Side-chain replacements in a minibinder against a chalcone isomerase domain-containing protein

The target was a chalcone isomerase domain-containing protein from Roseobacteraceae.

Target sequence: MPKILPLALATLMALPALPAWAEKGMNVISSAVPQAAARGEVTMRWYGFPLYDATLFTPAGAQFDWQNPVALRLIYARTIKQDAFLTATMAELERIEGKRADHPQIARKLEPCYRNASAGDHFIAQSISANQVTLWFNGIKTCDLRHTQIRERFLGIWLSDQSRSARLSKRLRGE

Starting binder sequence: MSEERFEILTKIFKELHEIYLRDFKDAEDLTDDEINEKMAEAREKLFDKYGYEKEKKFDSVIFDFVIYFEIYLDDSDQ

Here is the predicted structure of the unmutated complex.
Amino acid sequence: MPKILPLALATLMALPALPAWAEKGMNVISSAVPQAAARGEVTMRWYGFPLYDATLFTPAGAQFDWQNPVALRLIYARTIKQDAFLTATMAELERIEGKRADHPQIARKLEPCYRNASAGDHFIAQSISANQVTLWFNGIKTCDLRHTQIRERFLGIWLSDQSRSARLSKRLRGE
Amino acid sequence: MSEERFEILTKIFKELHEIYLRDFKDAEDLTDDEINEKMAEAREKLFDKYGYEKEKKFDSVIFDFVIYFEIYLDDSDQ
Repeated sequence: MPKILPLALATLMALPALPAWAEKGMNVISSAVPQAAARGEVTMRWYGFPLYDATLFTPAGAQFDWQNPVALRLIYARTIKQDAFLTATMAELERIEGKRADHPQIARKLEPCYRNASAGDHFIAQSISANQVTLWFNGIKTCDLRHTQIRERFLGIWLSDQSRSARLSKRLRGE
Repeated sequence: MSEERFEILTKIFKELHEIYLRDFKDAEDLTDDEINEKMAEAREKLFDKYGYEKEKKFDSVIFDFVIYFEIYLDDSDQ
């Protein structure tokens, strides 16, 4: 059942088609992750409500490693406002690492990175080094987030065993 | 949303959270899909139990509430 294929096929037939790999941000993912391939994919649900689909991309689909480039794509199932993204991010960061003096600075840096999302929209977070994450909304860069250890602190919200669901994080890492 | 509706949703989702912690958080015999289906069933039964009348914009309203509930009422495992 090609739920995406008919749309991609129609796009290819009707206008200068974006390559199929550019759909849902693959061109962005490939720019940071060499030979990017999906390593794991989950649907996040809260109390049975689908929130988003998450896919981790690693170089050549290799085993997840914080030392390597990674990209995380979130495709939202519903409308989420910018302030909800920020509030949820800072709440998860505090739950994982406790209160820290730099959280207000992280929040100020993150706020302009977020957008109001509608169903079908996507964010991509890419990281090639420990102190950097680049955020993209629907293929448009929204920020280069630079902060001490931000790769692990930010992406760990989804990828670490201290995440909200260690089971889903393990699946997302393809383990 | 009205204060009354907010209080009803808070009660519903507190009960849902307790069900999750009791029955599903550490379940090894269920897949994630099975857990999510059972949670959705429990949710709908609780809406019926408390007579929560769904609004025309229910998905938007309930999702904003669920985000608020997870952020402020999440126990971080108590």

All structures and effects described here came from computation, and none was measured in an experiment.

The first variant, F63E/I71Q, changed the binder's third helix, where F63 lay against target L51 and R78, and I71 against target T87, A88 and A91. Predicted affinity decreased, and the starting design remained the parent. No reliable binding pose emerged, perhaps because polar groups suited these largely nonpolar contacts poorly.

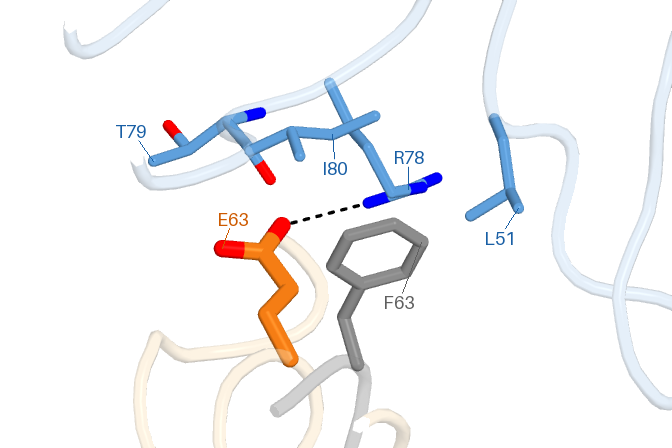
F63E is shown with target L51, R78, T79 and I80, with the old side chain in gray, the new one in orange and target residues in blue. Here and below, any dashes link polar atoms that lie close in one sampled model; the discussion ignores those that don't recur across predictions.

N36Q/M39L altered the second helix, where N36 touched target R45 and M39 touched target Y47. The modelled interaction got stronger, making this the new parent. Q36 kept its contact and hydrogen-bonded to the backbone of target G48, L39 stayed against Y47, and binder D33 gained a salt bridge to R45. Glutamine's extra reach may have helped, though neither replacement was tried alone.

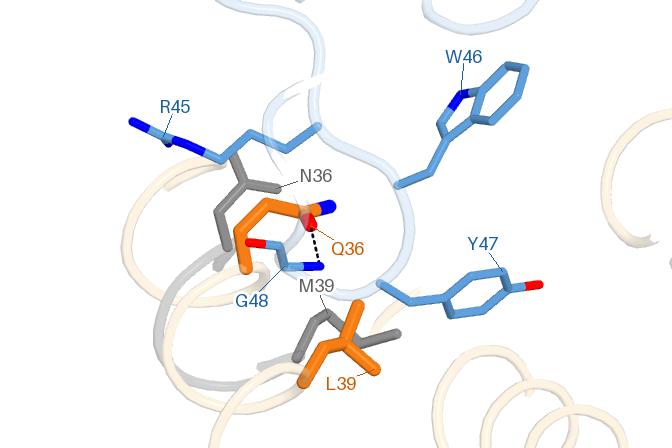
N36Q and M39L are shown with target R45, W46, Y47 and G48.

D33Q/I67L replaced that salt-bridging aspartate and an isoleucine resting on target W46, L51 and I80. The pair was predicted to be harmful and was dropped. Q33 made no lasting contact, while L67 touched target W46 and A84. Losing the charge opposite target R45 was a plausible cause, as was the altered packing.

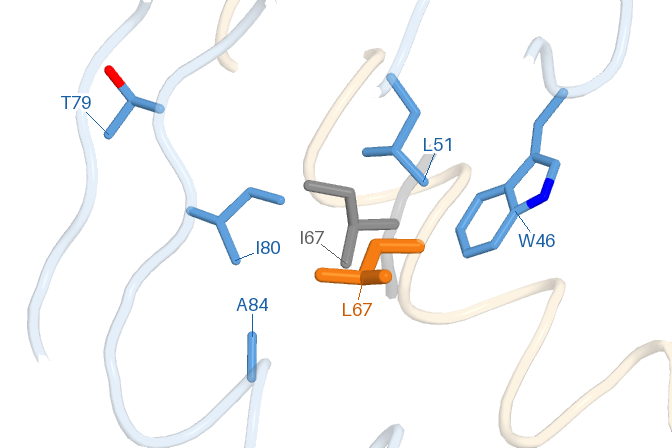
I67L is shown with target W46, L51, T79, I80 and A84.

F69G removed a third-helix ring that packed against target Y47. Predicted affinity fell sharply, so the parent stood. The binder could no longer be placed with confidence. Glycine leaves a cavity and favors helices poorly, so both the contact and the fold may have suffered.

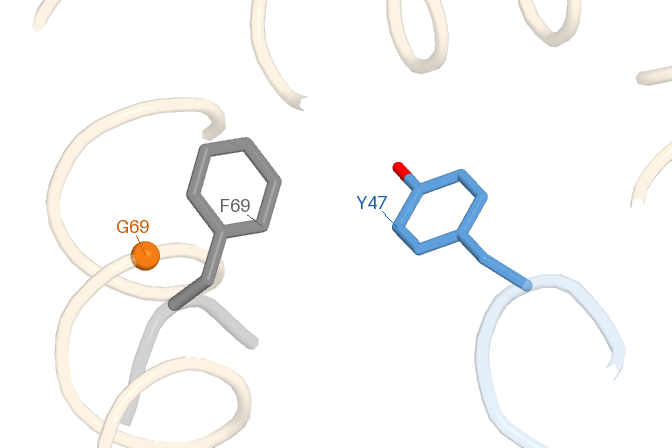
F69G is shown with target Y47.

In A27N/D32E, loop residue A27 had only grazed target R167, while D32 in the second helix formed a salt bridge with it and also touched target L168. Predicted affinity increased, and both replacements were carried forward. E32 preserved the bridge and the L168 contact. The backbones of binder F24, K25 and N27 now hydrogen-bonded to R167, and binder D33 paired with target R171. The loop seemed to have settled more closely around R167, through either replacement or both.

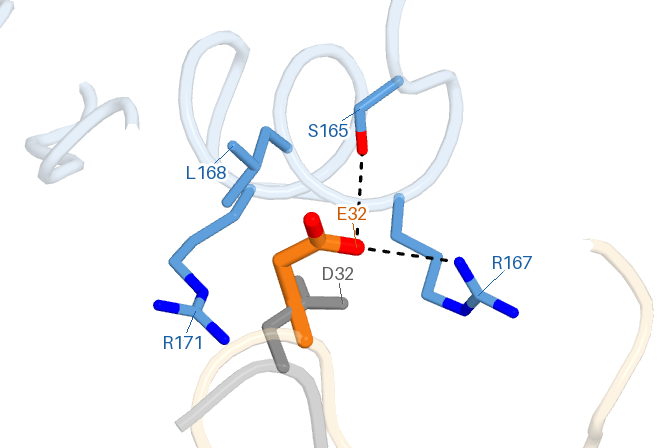
D32E is shown with target S165, R167, L168 and R171.

K25I/D33S/F58I involved K25, whose backbone bonded to target R167; D33, paired with target R45 and R171; and F58, which lay on target F49. The modelled interaction got weaker, and the parent was retained. I58 still reached F49, but I25 and S33 held no steady contacts, and binder F24 and N27 lost their bonds to R167. A shifted loop and the missing negative charge probably outweighed the contacts gained elsewhere.

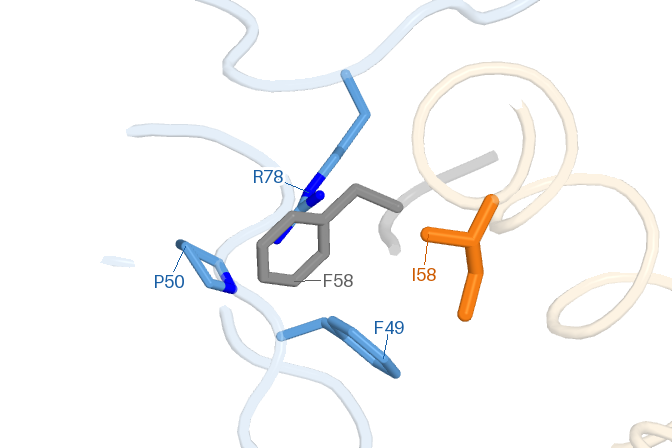
F58I is shown with target F49, P50 and R78.

F13K/I35L/I71V touched all three helices. F13 had packed against target Y47 and F49, I35 had brushed target R167, and I71 had met target T87. The combination was predicted to be very harmful and was discarded. It gave no trustworthy pose. A charged lysine among aromatic rings was one suspect, and the shorter side chain at 71 another.

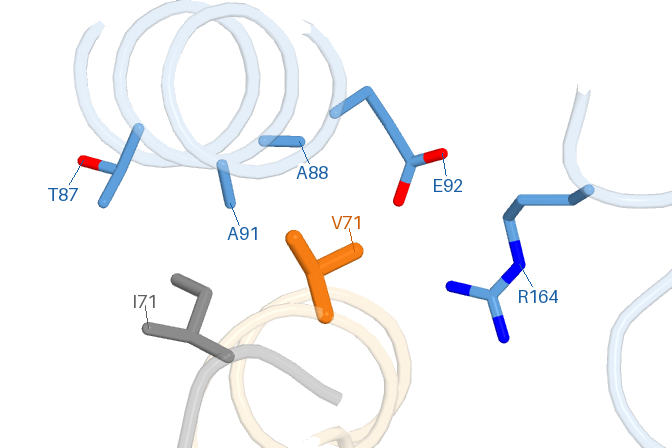
I71V is shown with target T87, A88, A91, E92 and R164.

V66M changed a third-helix valine that touched target W46 and F49. The replacement was predicted to be helpful and joined the parent. M66 lay against W46 and target L51, binder F13 and I62 also came to touch W46, and binder D59 paired with target R78, although some contacts with Y47 and F49 disappeared. The longer side chain likely filled the space beside the tryptophan better.

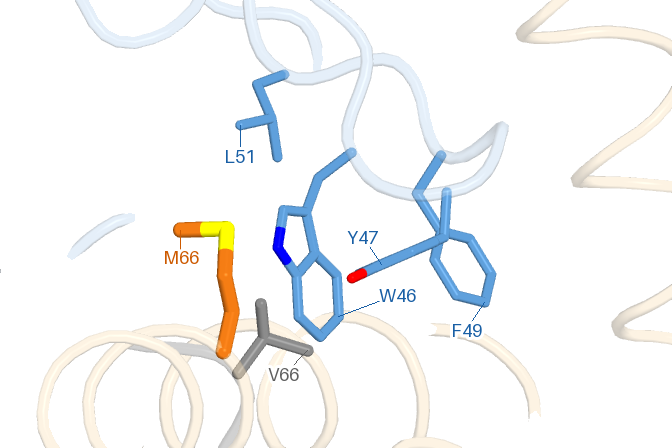
V66M is shown with target W46, Y47, F49 and L51.

M66F/F69V replaced that methionine, on target W46 and L51, together with F69, which by then lay on W46. Predicted affinity decreased, leaving the parent in place. F66 packed against W46 and target F49, whereas V69 made no steady contact and binder F65 lost touch with W46. Given F69G, the missing ring at 69 was the likelier cause.

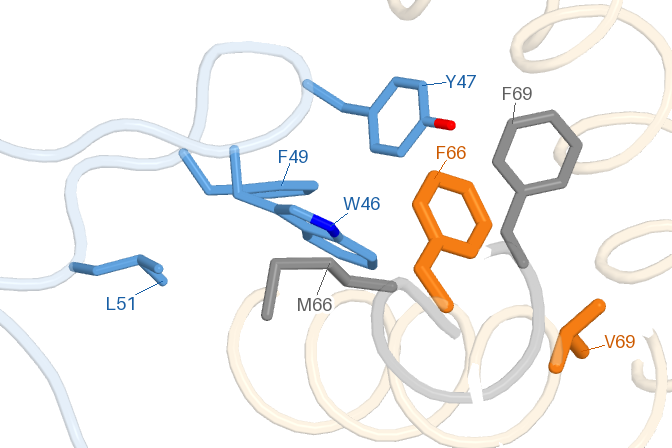
M66F and F69V are shown with target W46, Y47, F49 and L51.

E32D/L39M/R43K made three conservative replacements in the second helix. E32 had paired with target R167 and touched L168, L39 had rested on target Y47, and R43 had bonded to the Y47 backbone while lying against target F49. The modelled interaction became much weaker, and none was kept. With no dependable pose, there were no contacts to explain why. D32 and M39 had both been tolerated in the starting design, which cast some suspicion on K43.

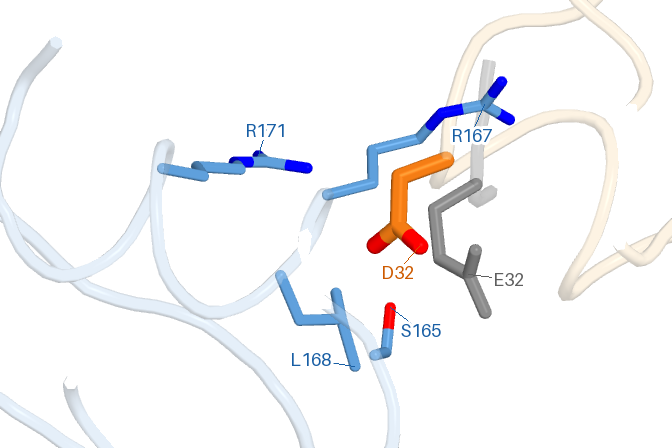
E32D is shown with target S165, R167, L168 and R171.

In H17Y/E37D/I67M, first-helix H17 had hydrogen-bonded to target Y47, E37 had no regular partner, and I67 had touched target T87 and A88. This set was predicted to be helpful and became the parent. Y17 hardly reached Y47, but binder Y20 packed against it. D37 formed a salt bridge with target R45, M67 lay on target W46, and binder E32 gained a hydrogen bond to target S165. The added charge pair and tryptophan contact could each have contributed.

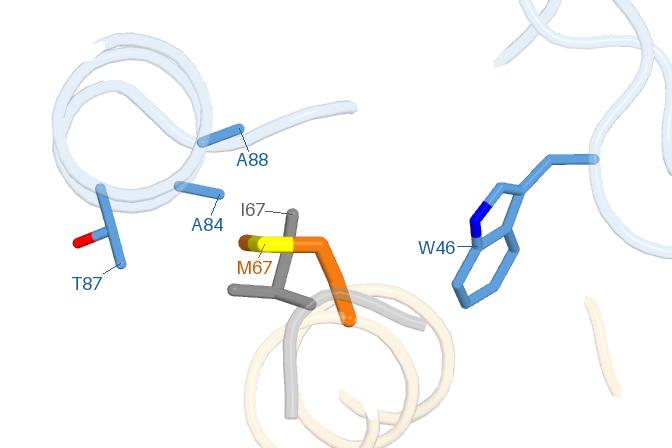
I67M is shown with target W46, A84, T87 and A88.

E4Q/I71V/D75R changed two acidic residues without steady target contacts, along with I71, which sat on target T87 and A91. Predicted affinity dropped steeply, and the variant was set aside. No convincing pose was found. I71V had now appeared in two large losses, although never alone, and an arginine near target R95 and R164 might also have been repelled.

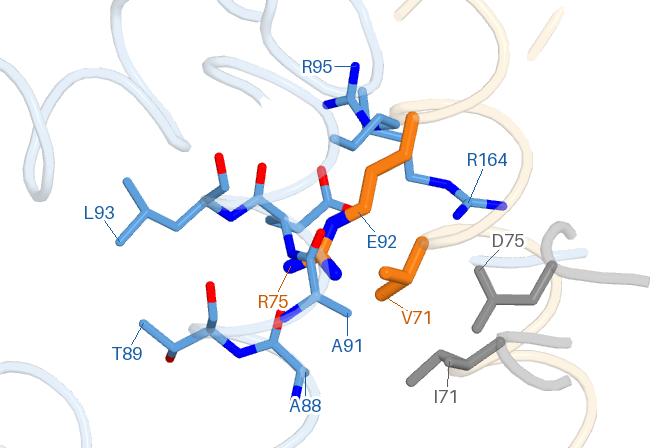
I71V and D75R are shown on the parent's pose, with target residues including A88, A91, E92, R95 and R164.

Y20L/E70G replaced Y20, which lay on target Y47, and third-helix E70, which packed against and hydrogen-bonded to target W46 and Y47 while pairing with target R164. The modelled interaction weakened, so the parent stayed. L20 only skimmed Y47, and G70 had no lasting contact. Losing the glutamate's polar network seemed the larger cost, though the two effects were not separated.

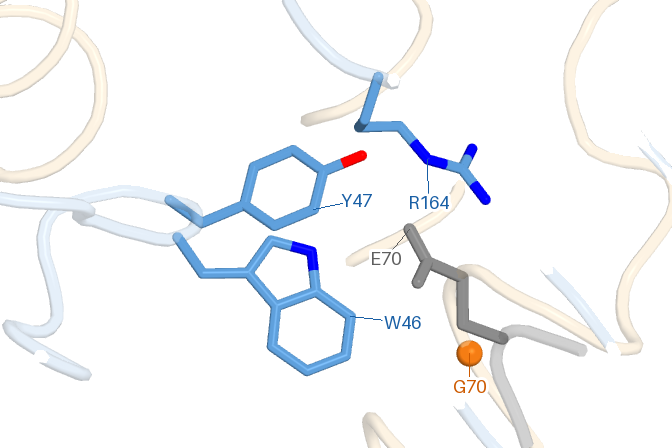
E70G is shown with target W46, Y47 and R164.

S60D changed a third-helix serine that touched target T79. It was predicted to be harmless, with affinity about unchanged, and was not adopted. D60 added a hydrogen bond to T79, while binder D64 lost contact with target K81. The two may have offset each other, and an exposed hydrogen bond often gains little over bonding to water.

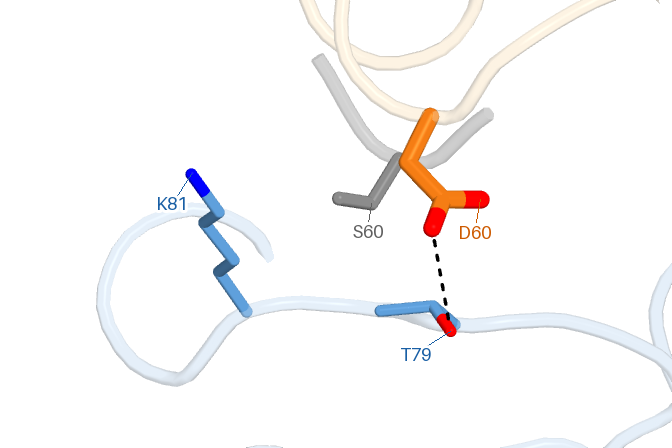
S60D is shown with target T79 and K81.

S60D/M66F combined two earlier replacements, at the serine beside target T79 and the methionine on target W46. Predicted affinity increased, and the pair entered the parent. D60 bonded to T79 and now also formed a salt bridge with target R78, while F66 spanned W46 and target F49. Since S60D alone had made little difference, the gain appeared to need F66, probably for its aromatic packing and perhaps in cooperation with D60. That also pointed to F69V as the trouble in M66F/F69V.

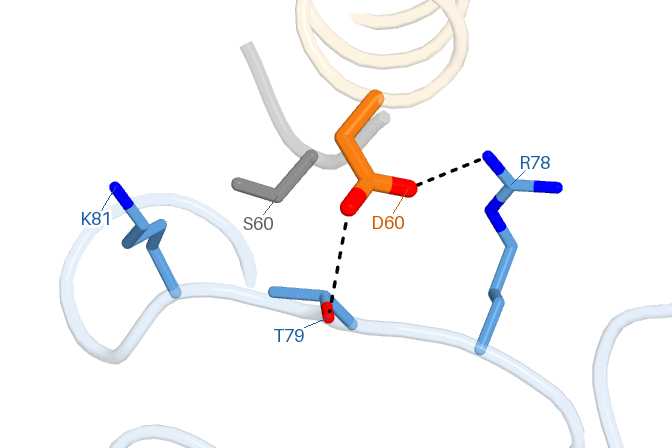
S60D is shown with target R78, T79 and K81.

L39V shortened the second-helix leucine lying against target Y47. This single replacement was predicted to be very harmful and was rejected. V39 still touched Y47, but binder F13 lost target W46, D60 lost its bond to target T79, and M67 lost target A84. These changes only partly explained so large an effect. Valine is shorter than leucine or methionine and less comfortable in a helix, so it may have disturbed how the binder sat.

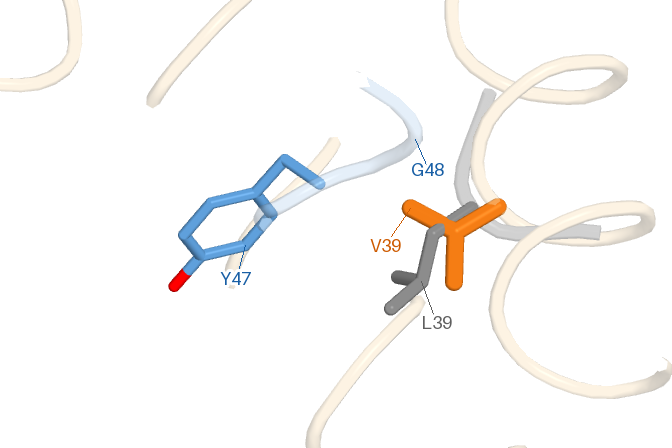
L39V is shown with target Y47 and G48.

E32D/R43K/E70D shortened three side chains without changing their charges. E32 had engaged target S165, R167 and L168; R43, target F49 and the Y47 backbone; and E70, target W46, Y47 and R164. The modelled interaction got far weaker, and the parent was kept. K43 retained the arginine's contacts, but D32 lost the salt bridge to R167, and D70 lost the one to R164 along with the hydrogen bond to W46. The aspartates probably fell short of their partners, although K43 could not be cleared.

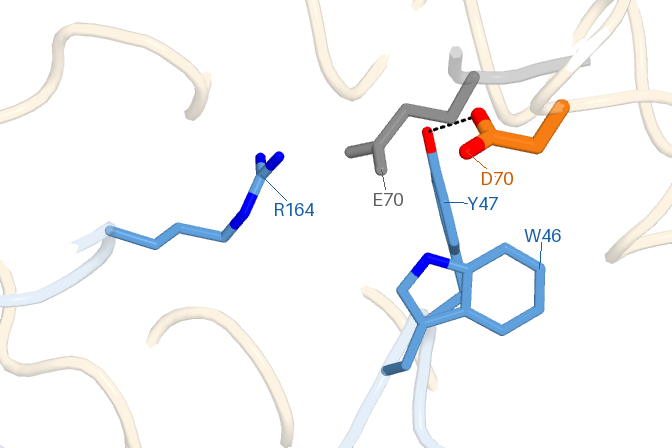
E70D is shown with target W46, Y47 and R164.

The best design overall was the S60D/M66F variant, which differed from the start by H17Y/A27N/D32E/N36Q/E37D/M39L/S60D/V66F/I67M. Its predicted affinity was far higher than the starting design's, and its interface was modelled with confidence.

Final binder sequence: MSEERFEILTKIFKELYEIYLRDFKDNEDLTEDEIQDKLAEAREKLFDKYGYEKEKKFDDVIFDFFMYFEIYLDDSDQ

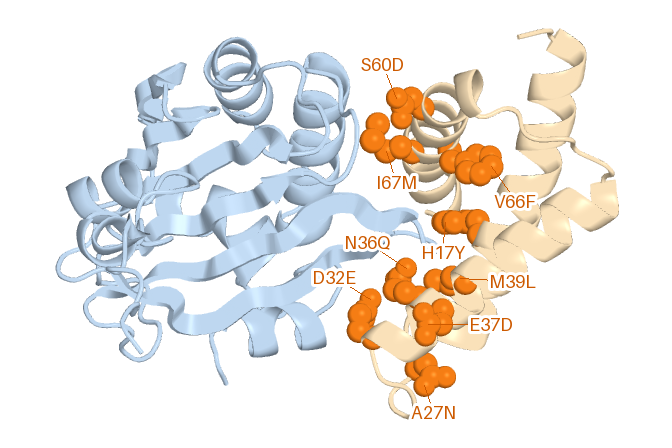
The final complex is shown with the target in pale blue, the binder in pale orange and the side chains that differ from the start as orange spheres.

Overall, the predictions favored a binder that enclosed target W46, Y47 and F49 in large nonpolar side chains. Binder F13, L16, Y20 and L39 lined Y47, while F63, F66 and M67 covered W46, with the two rings also reaching F49. Binder R43 bonded to the Y47 backbone, Q36 to the backbone of Y47 and G48, and I71 rested on target T87 and A91. The clearest single-position evidence favored methionine over valine at 66, with phenylalanine apparently better still, leucine over valine at 39, and retaining F69 despite its lack of a steady contact in the final model.

Around that core, the predictions favored acidic groups facing the target's arginines: E32 for R167, D33 and D37 for R45, D60 for R78 and E70 for R164. They disfavored glycine at 69 or 70, polar replacements at 13, 63 or 71, valine at 71, loss of the charge at 33, and shorter side chains at 32, 43 and 70. Most of those warnings came from combined replacements, so they applied less surely to any one position.